# Reading a nanobody interface on a Rho-GAP domain

An arginine on one helix of the target, a Rho-GAP domain-containing protein, meets an aspartate, a leucine and tyrosines from the starting nanobody.

Target sequence: VWWLALLPHSSKVWVQIHHQASLSGVCMFSLCLQNVFGCDLATLCSHEKTTVPSFVQKCIHAVERRGLDIDGLYRVSGNLAVIQKLRFKADHGKINQRWEDVHVITGALKLFFRELPEPLFPYSHFNKFISMRDLIESLPDPNHDTMRLLFGHLHRFAAPFTSVLFIEYGQDNRMTVQNVAIVFGPTLLRPEMESGNIAMYMVFQNQIVEFILNEYNYLFQ

Starting nanobody: EVKLVESGGGLVQPGGSLRLSCAASGSLKSFRLVGWYRQTPGKQRDLVADIIQNGFAFYGDSVKGRFTISRDNTKNTVYLQMNSLKPEDTAVYYCYGIRRGGREYWGQGTQVTVSS

Predicted complex (target, then binder):
């Protein structure tokens, strides 16, 4: 319980909490493991024994049930105070998606990804200039599976140029691949300020998300 | 006129397995999601599992790891494979679906009983 390994390619492991012999370390460790927001993705998934965080699954499930034809889905902002309340309930395992406004749910989901210590698209994988398919296949399981679920969901309601399957929802919700990419580019591919790759992130954020959305079936076979 | 018809319920011993089927009279592809709820006497219906058009499945906490939902679009049928059954899984299991227009559909239910 007191000893957790640092991953070689990541300095973002927050679980090295007992490098000094603290008598109250068990209590602090338990508090860290209960946090959903701001928790490293791999650590959260390991604790929950899943490859996709329960919070992400529940949010996407709720949106899928409410309908993908809601105007401005993911673009319209929910009430910030209610979003913060949902965030607090999630950290204490008290989420009931049936009673939340859909724009609060999507707002909380965006906030979850923005608060990740390392973004869903990891810094280490961005610096490897290989085909997007090879990059996706090389992701750690939590990143890969969470990305598959999220982009599969976004792909279902965003209107691509050529997809007949999403014309129905795109006409109703007025969300295009471009609109979704504007929302999720900065959210999922945050620049690492200490890296010379900051300019690459800023130029390619939206293009990367658009590519993944447009090529979803190819990338996540 | 879309109907959901369940089959495969019955009596099974604890630790046993059962496979439920839900046949849709129309195209299964017209449902944005389809799945299963269950109801024990005196309680409200609880989500067991559902599956969206792209095949991604969502499970209730009490059945995760033991139950598997799947769909066969060619047979217009949704399956629920129930393994490691426990007495608390005893319930009426209802097929449930939501069409793209948001309308909800319910089957008539099939009894599953887990006892020695």
């Amino acid at each position: 319980v007191w000893w957790l390994a640092l991953l070689p390619h990541s300095s973002k492991v927050w679980v090295q909490i007992h490098h000094q012999a603290s008598l109250s370390g068990v209590c602090m460790f338990s508090l860290c493991l209960q946090n959903v927001f701001g928790c490293d993705l791999a650590t959260l998934c390991s604790h929950e024994k899943t490859t996709v965080p329960s919070f992400v699954q529940k949010c996407i499930h709720a949106v899928e049930r409410r309908g993908l034809d809601i105007d401005g889905l993911y673009r319209v902002s929910g009430n910030l105070a209610v979003i913060q309340k949902l965030r607090f309930k999630a950290d204490h395992g008290k989420i009931n998606q049936r009673w939340e406004d859909v724009h609060v749910i999507t707002g909380a989901l965006k906030l979850f990804f923005r608060e990740l210590p390392e973004p869903l698209f990891p810094y280490s994988h961005f610096n490897k200039f290989i085909s997007m398919r090879d990059l996706i296949e090389s992701l750690p399981d939590p990143n890969h599976d969470t990305m598959r679920l999220l982009f599969g969901h976004l792909h279902r309601f965003a209107a691509p140029f050529t997809s007949v399957l999403f014309i129905e929802y795109g006409q109703d919700n007025r969300m295009t691949v471009q609109n979704v990419a504007i929302v999720f580019g900065p959210t999922l591919l945050r620049p690492e300020m200490e890296s010379g790759n900051i300019a690459m992130y800023m130029v390619f954020q939206n293009q990367i998300v658009e590519f993944i959305l447009n090529e979803y079936n190819y990338l996540f076979q | 006129e879309v109907k959901l018809v369940e089959s495969g319920g019955g009596l099974v011993q604890p630790g046993g397995s059962l496979r439920l089927s839900c046949a849709a009279s129309g195209s299964l592809k017209s449902f944005r999601l389809v799945g299963w709820y269950r109801q024990t006497p005196g309680k409200q219906r609880d989500l067991v599992a559902d599956i969206i058009q792209n095949g991604f499945a969502f499970y209730g906490d009490s059945v995760k790891g033991r139950f598997t939902i799947s769909r066969d679009n060619t047979k217009n049928t949704v399956y629920l494979q129930m393994n490691s059954l426990k007495p608390e899984d005893t319930a009426v299991y209802y097929c449930y679906g939501i069409r793209r227009g948001g309308r909800e559909y319910w089957g008539q239910g099939t009894q599953v009983t887990v006892s020695s």

All structures and changes in binding here come from computation, not experiment. Numbering runs sequentially along each chain, without an antibody scheme.

That arginine, target Arg65, forms a salt bridge with nanobody Asp50, while nanobody Phe58 rests against nearby target His61. Every edit is made in the nanobody, and each variant is compared with the working design, the best one so far.

## CDR2 and its neighbouring loops

Problem: Ile52Met, Phe56Leu, Phe58Leu and Arg100Asp replace residues touching target Glu64, Leu149, His61 and Glu168, respectively. How does this variant fare?

Solution: It underperforms badly in silico, with no reliable binding pose. Asp100 would put like charges where a salt bridge stood, and losing the aromatic rings may also hurt, but these effects cannot be separated.

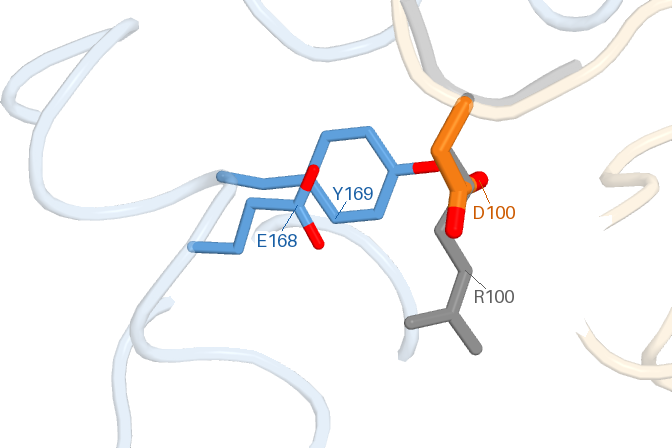
Arg100Asp is laid onto the earlier pose near target Glu168 and Tyr169, with the old side chain gray, the new orange and the target blue. Each close-up shows one of several predicted models, with close polar atoms joined by dashes; some don't hold up in repeat predictions, and the text doesn't count them.

Problem: Nanobody Arg32 skims the target from Glu64 to Asp69, and Ile98 grazes target Arg65. What follows from Arg32Ile and Ile98Arg?

Solution: The variant comes out far behind in the prediction and cannot be placed confidently. Such light contacts explain little, although the new arginine might repel target Arg65.

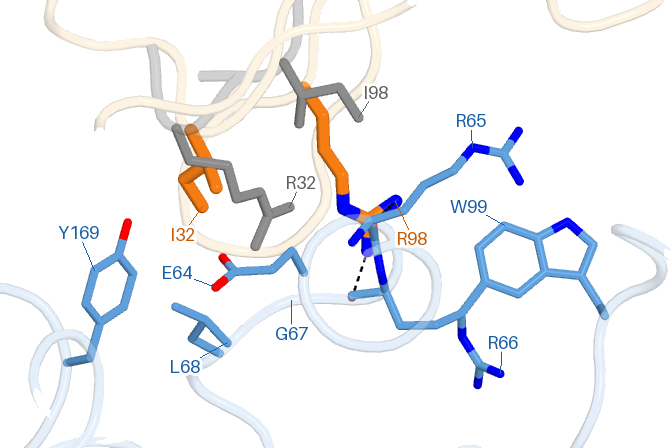
Arg32Ile and Ile98Arg appear with target Glu64, Arg65 and Tyr169.

Problem: Phe58Ile changes the ring against target His61, and Ile98His changes a light contact with target Arg65. What happens?

Solution: Predicted binding falls far behind, and no dependable pose emerges. A branched side chain may substitute poorly for a flat ring, though the new histidine could also be responsible.

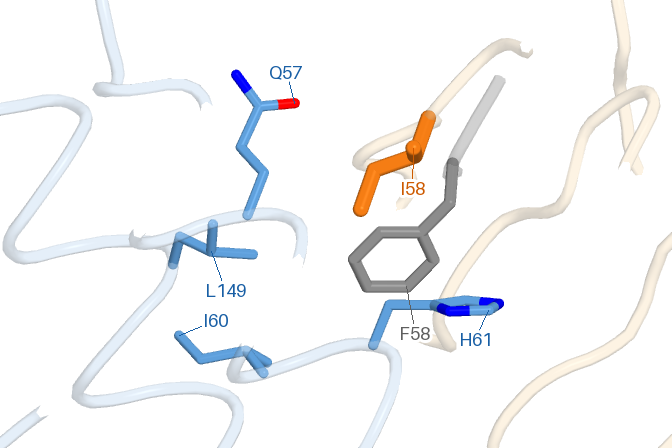
Phe58Ile is shown with target Gln57, Ile60, His61 and Leu149.

Problem: Arg32Thr, Asn54Asp, Phe56Ala and Arg100Tyr alter residues beside target Glu64, Arg156, Leu149 and Glu168, respectively. Where does this variant land?

Solution: It underperforms by a wide margin in silico, without a trustworthy pose. Losing a ring and a salt bridge is a plausible cause. The starting nanobody remains the working design.

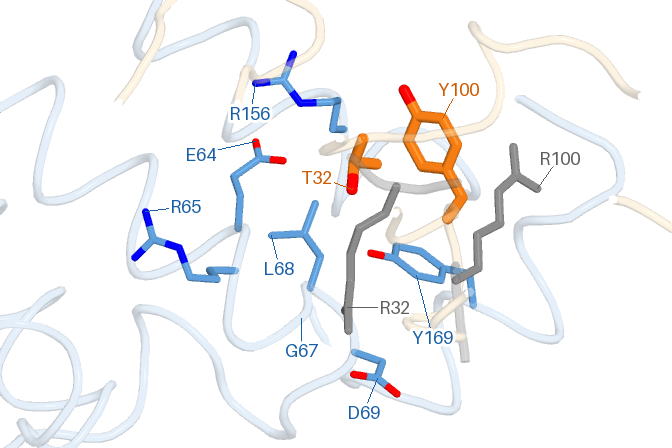
Arg32Thr and Arg100Tyr appear with target Glu64, Arg156 and Tyr169.

## Around target Glu64 and Arg156

Problem: Nanobody Ile52 leans on target Glu64, while Gly102 has no steady partner. What do Ile52Val and Gly102Asn do?

Solution: They come out ahead in the prediction and enter the working design. Nanobody Val52 keeps the Glu64 contact, and Asn102 hydrogen-bonds to the backbone of target Arg66. Nanobody Arg32 and Leu47 also settle against target Leu68 and His61, respectively. The new amide plausibly anchors CDR3, although neither edit is tested alone.

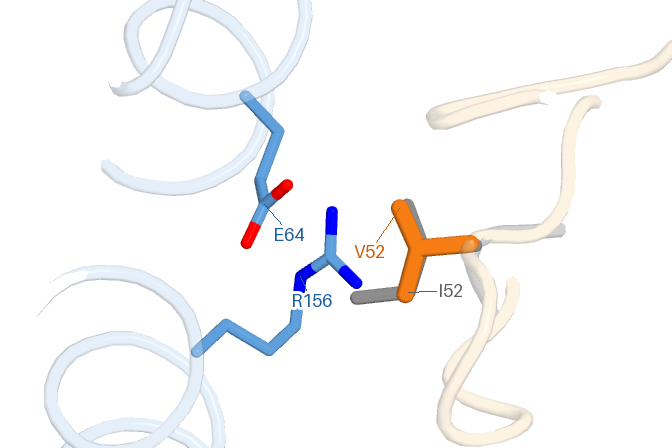
Ile52Val is shown with target Glu64 and Arg156.

Problem: Gln53Ser and Tyr96Thr shorten residues that touch and hydrogen-bond to target Arg156 and Arg65, respectively. How does the pair compare?

Solution: It outperforms the working design in silico, and both edits carry forward. Ser53 retains its hydrogen bond, while Thr96 only grazes Arg65. Nanobody Ile98 now presses on Arg65, Phe58 reaches target Leu149, and Asn102 switches its hydrogen bond to target Asp69. Smaller side chains may let their neighbours fit more closely.

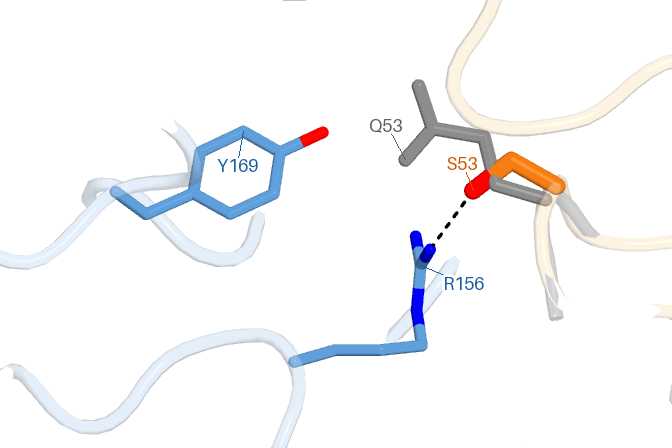
Gln53Ser appears with target Arg156 and Tyr169.

Problem: Nanobody Asn54 now only brushes target Arg156, as Arg100 does target Glu168. Nanobody Phe56 lies against target Arg148 and Leu149, and Ala57 has no steady contact. What comes of Asn54Asp, Phe56Trp, Ala57Met and Arg100Leu?

Solution: The prediction puts this variant ahead, and it becomes the working design. Asp54 forms a salt bridge with target Arg156, and the broader Trp56 adds target Val52 to its partners. Leu100 meets target Leu165 and hydrogen-bonds through its backbone to target Tyr169, while Met57 hardly reaches target Gln57.

Elsewhere, nanobody Arg32 gains a salt bridge with target Glu64 and a hydrogen bond to Tyr169, though Ser53 loses its bond. Charge pairing and added hydrophobic contact probably share the credit.

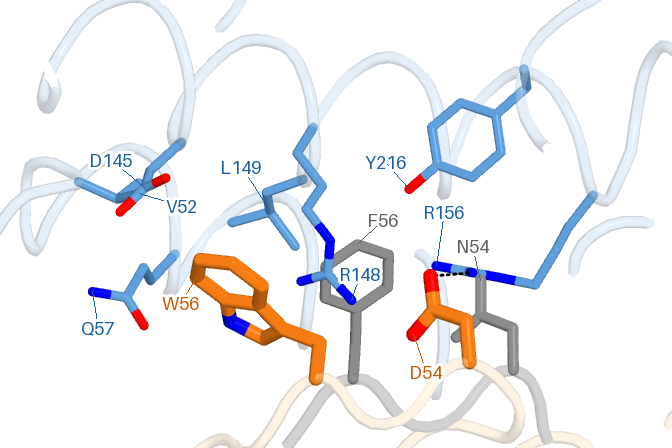
Phe56Trp and Asn54Asp appear with target Val52, Arg148, Leu149 and Arg156.

## Target Arg65 and the adjoining loop

Problem: Nanobody Leu33 and Ile98 touch target Arg65, Asp50 bonds to both Arg65 and target His61, and Phe58 contacts target Gln57, His61 and Leu149. What results from Leu33Ile, Asp50Leu, Phe58Tyr and Ile98Phe?

Solution: The variant underperforms heavily in silico, leaving its pose uncertain. Leucine can make neither the salt bridge nor the hydrogen bond of Asp50, a likely cost, and the larger residues at 58 and 98 may crowd the interface.

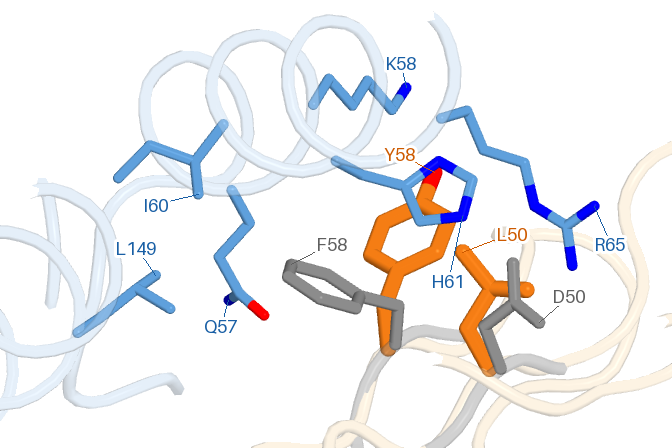
Phe58Tyr and Asp50Leu are laid onto the earlier pose near target His61, Arg65 and Leu149.

Problem: Leu33Ala and Ile98Val alter contacts with target Arg65, Val52Leu a contact with target Arg156, and Asn102Ser hydrogen bonds to target Asp69 and Tyr169. What is their joint effect?

Solution: They come out behind in the prediction. Leu52 touches target Glu64 and Val98 still meets Arg65, but Ala33 scarcely does, and nanobody Glu104 loses its salt bridge to that arginine. Ser102 bonds only to Asp69. A looser hold on Arg65 and Tyr169 may explain the decline.

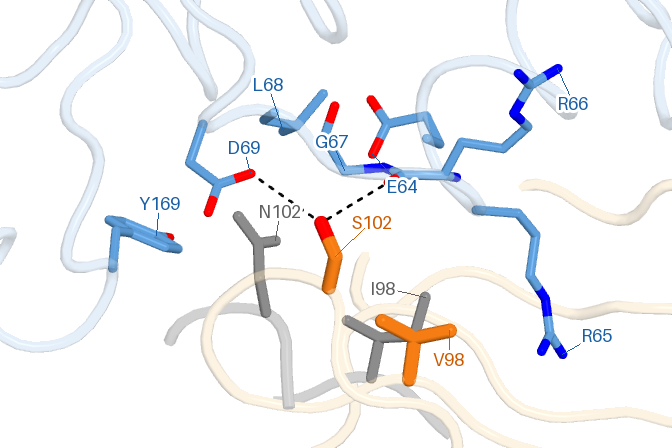
Asn102Ser and Ile98Val appear with target Arg65, Asp69 and Tyr169.

Problem: Nanobody Arg32 bonds to target Glu64 and Tyr169, while Asn102 engages target Gly67, Asp69 and Tyr169. How do Arg32Lys and Asn102Gly fare?

Solution: Together they underperform in silico. Lys32 merely brushes target Gly67 and Leu68, and Gly102 has no lasting contact. Lysine keeps the charge but lacks arginine's flat, branched set of hydrogen-bond donors, which may matter alongside the missing amide.

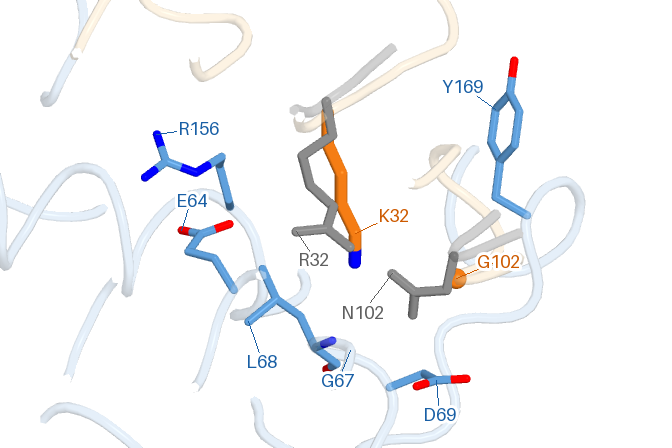
Arg32Lys and Asn102Gly are shown with target Glu64, Asp69 and Tyr169.

Problem: Nanobody Leu33 rests on target Glu64 and Arg65, and Ile98 on Arg65. What happens with Leu33Ile and Ile98Val?

Solution: The variant comes out about level in the prediction, so the working design stays. Both contacts lighten, while the backbone of nanobody Thr96 gains a hydrogen bond to Arg65. These positions seem to tolerate similar aliphatic residues, suggesting that other edits drive the earlier losses involving Leu33Ile or Ile98Val.

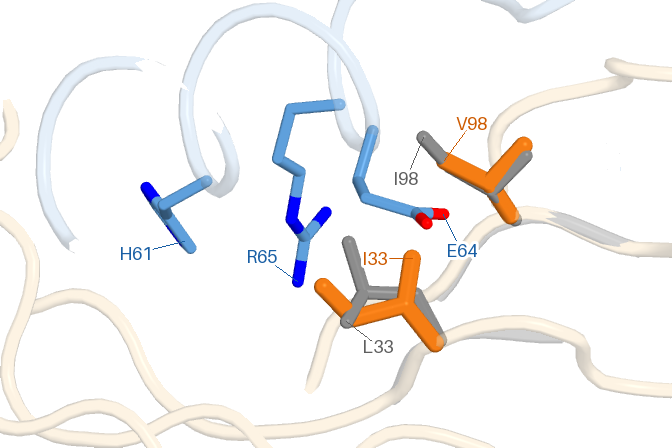
Leu33Ile and Ile98Val appear with target His61, Glu64 and Arg65.

## The helices bearing target His61 and Leu149

Problem: Nanobody Phe58 sits against target Gln57, His61 and Leu149, whereas Arg99 just grazes target Tyr169. Where do Phe58Asn and Arg99Tyr lead?

Solution: This variant ends far behind in the prediction, with no credible pose. Given the ring's broader contacts, its replacement by a small polar amide seems the likelier cause.

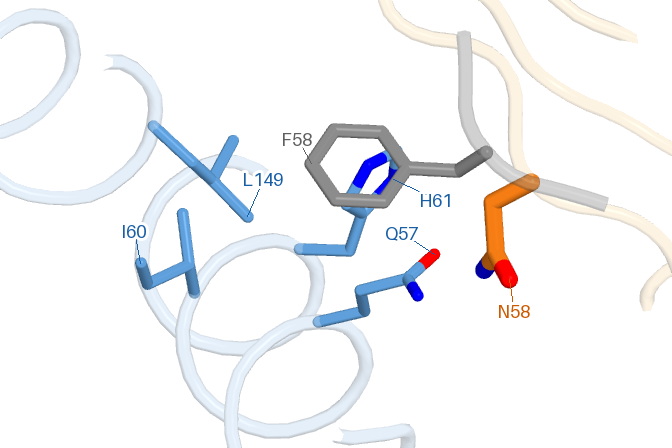
Phe58Asn is shown with target Gln57, Ile60, His61 and Leu149.

Problem: Phe58Asn now accompanies Leu33Ile, Met57Thr and Thr96Tyr. Nanobody Met57 lightly touches target Gln57, while Leu33 contacts target Arg65 and Thr96 hydrogen-bonds to it. What does this combination do?

Solution: It underperforms severely in silico and again cannot be positioned reliably. The shared Phe58Asn edit strengthens the suspicion that the ring matters, without isolating it.

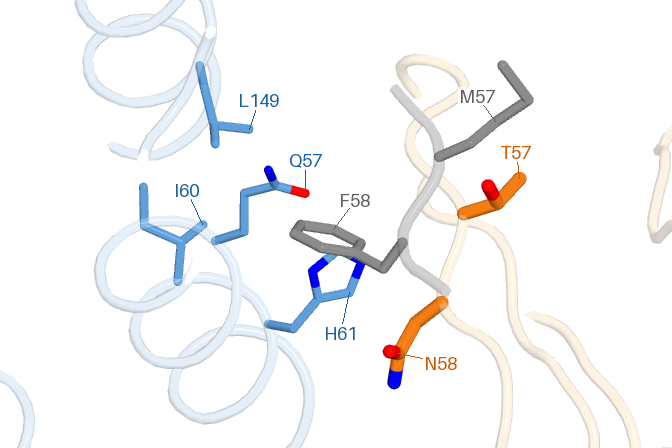
Phe58Asn and Met57Thr appear with target Gln57, His61 and Leu149.

Problem: Arg32Asn, Phe58Gln, Thr96Gln and Leu100Phe replace partners of target Glu64, His61, Arg65 and Leu165, respectively. How does this variant compare?

Solution: The prediction leaves it far behind, with no convincing arrangement on the target. Removing both the Arg32 network and the Phe58 ring could account for that, though the other edits may contribute.

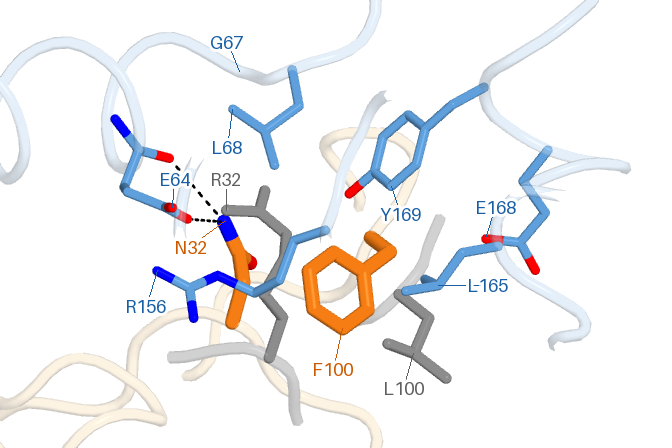
Leu100Phe and Arg32Asn are shown with target Glu64, Leu165 and Tyr169.

Problem: Nanobody Trp56 covers target Val52, Arg148 and Leu149, and Glu104 pairs with target Arg65. What follows from Trp56Val and Glu104Tyr?

Solution: The pair underperforms in silico. Val56 only skims target Leu149 and Arg156, and Tyr104 trades the salt bridge for a hydrogen bond to the Arg65 backbone. Nanobody Phe58 gains target Ile60, but Leu100 and Asn102 lose some contacts. Reduced hydrophobic coverage and the lost charge pair are both plausible causes.

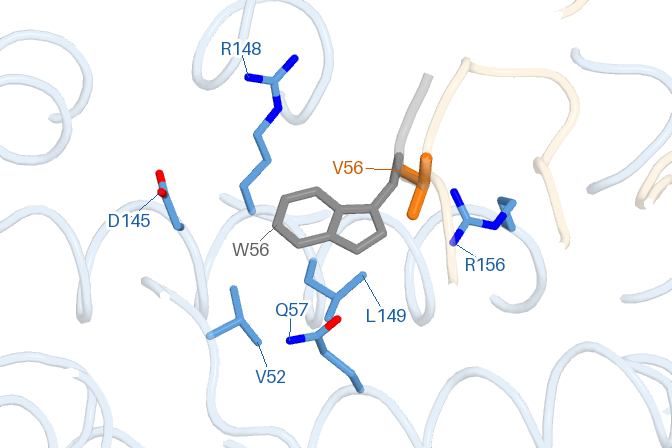
Trp56Val appears with target Val52, Arg148, Leu149 and Arg156.

## The whole interface

The best design overall carries Ile52Val, Gln53Ser, Asn54Asp, Phe56Trp, Ala57Met, Tyr96Thr, Arg100Leu and Gly102Asn. It far outperforms the start in silico, and its modelled interface is moderately confident.

Final nanobody: EVKLVESGGGLVQPGGSLRLSCAASGSLKSFRLVGWYRQTPGKQRDLVADIVSDGWMFYGDSVKGRFTISRDNTKNTVYLQMNSLKPEDTAVYYCTGIRLGNREYWGQGTQVTVSS

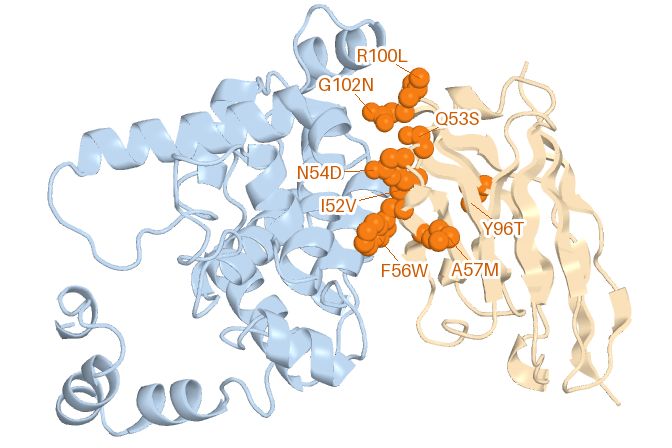
The final complex shows the target in pale blue and the nanobody in pale orange, with side chains that differ from the start as orange spheres.

Because the edits come in groups, preferences at single positions remain inferences. Against the target's helices, the predictions favor aromatic side chains: nanobody Phe58 on target His61 and Leu149, and Trp56 on target Val52, Arg148 and Leu149. They also favor acids facing the target's arginines, with nanobody Asp50 and Glu104 at Arg65, and Asp54 at Arg156.

Toward the target's loops, the favored nanobody residues are Arg32, linking target Glu64 and Tyr169, and Asn102, hydrogen-bonding to target Asp69 and Tyr169. Hydrophobic Leu100 suits target Leu165. Small polar residues fit nanobody positions 53 and 96, and medium aliphatic ones fit 33 and 98.

The predictions argue against shrinking nanobody residue 56, removing the acids around target Arg65, or giving up Arg32 and Asn102. Above all, they favor keeping Phe58, since every variant that replaces it comes out far behind.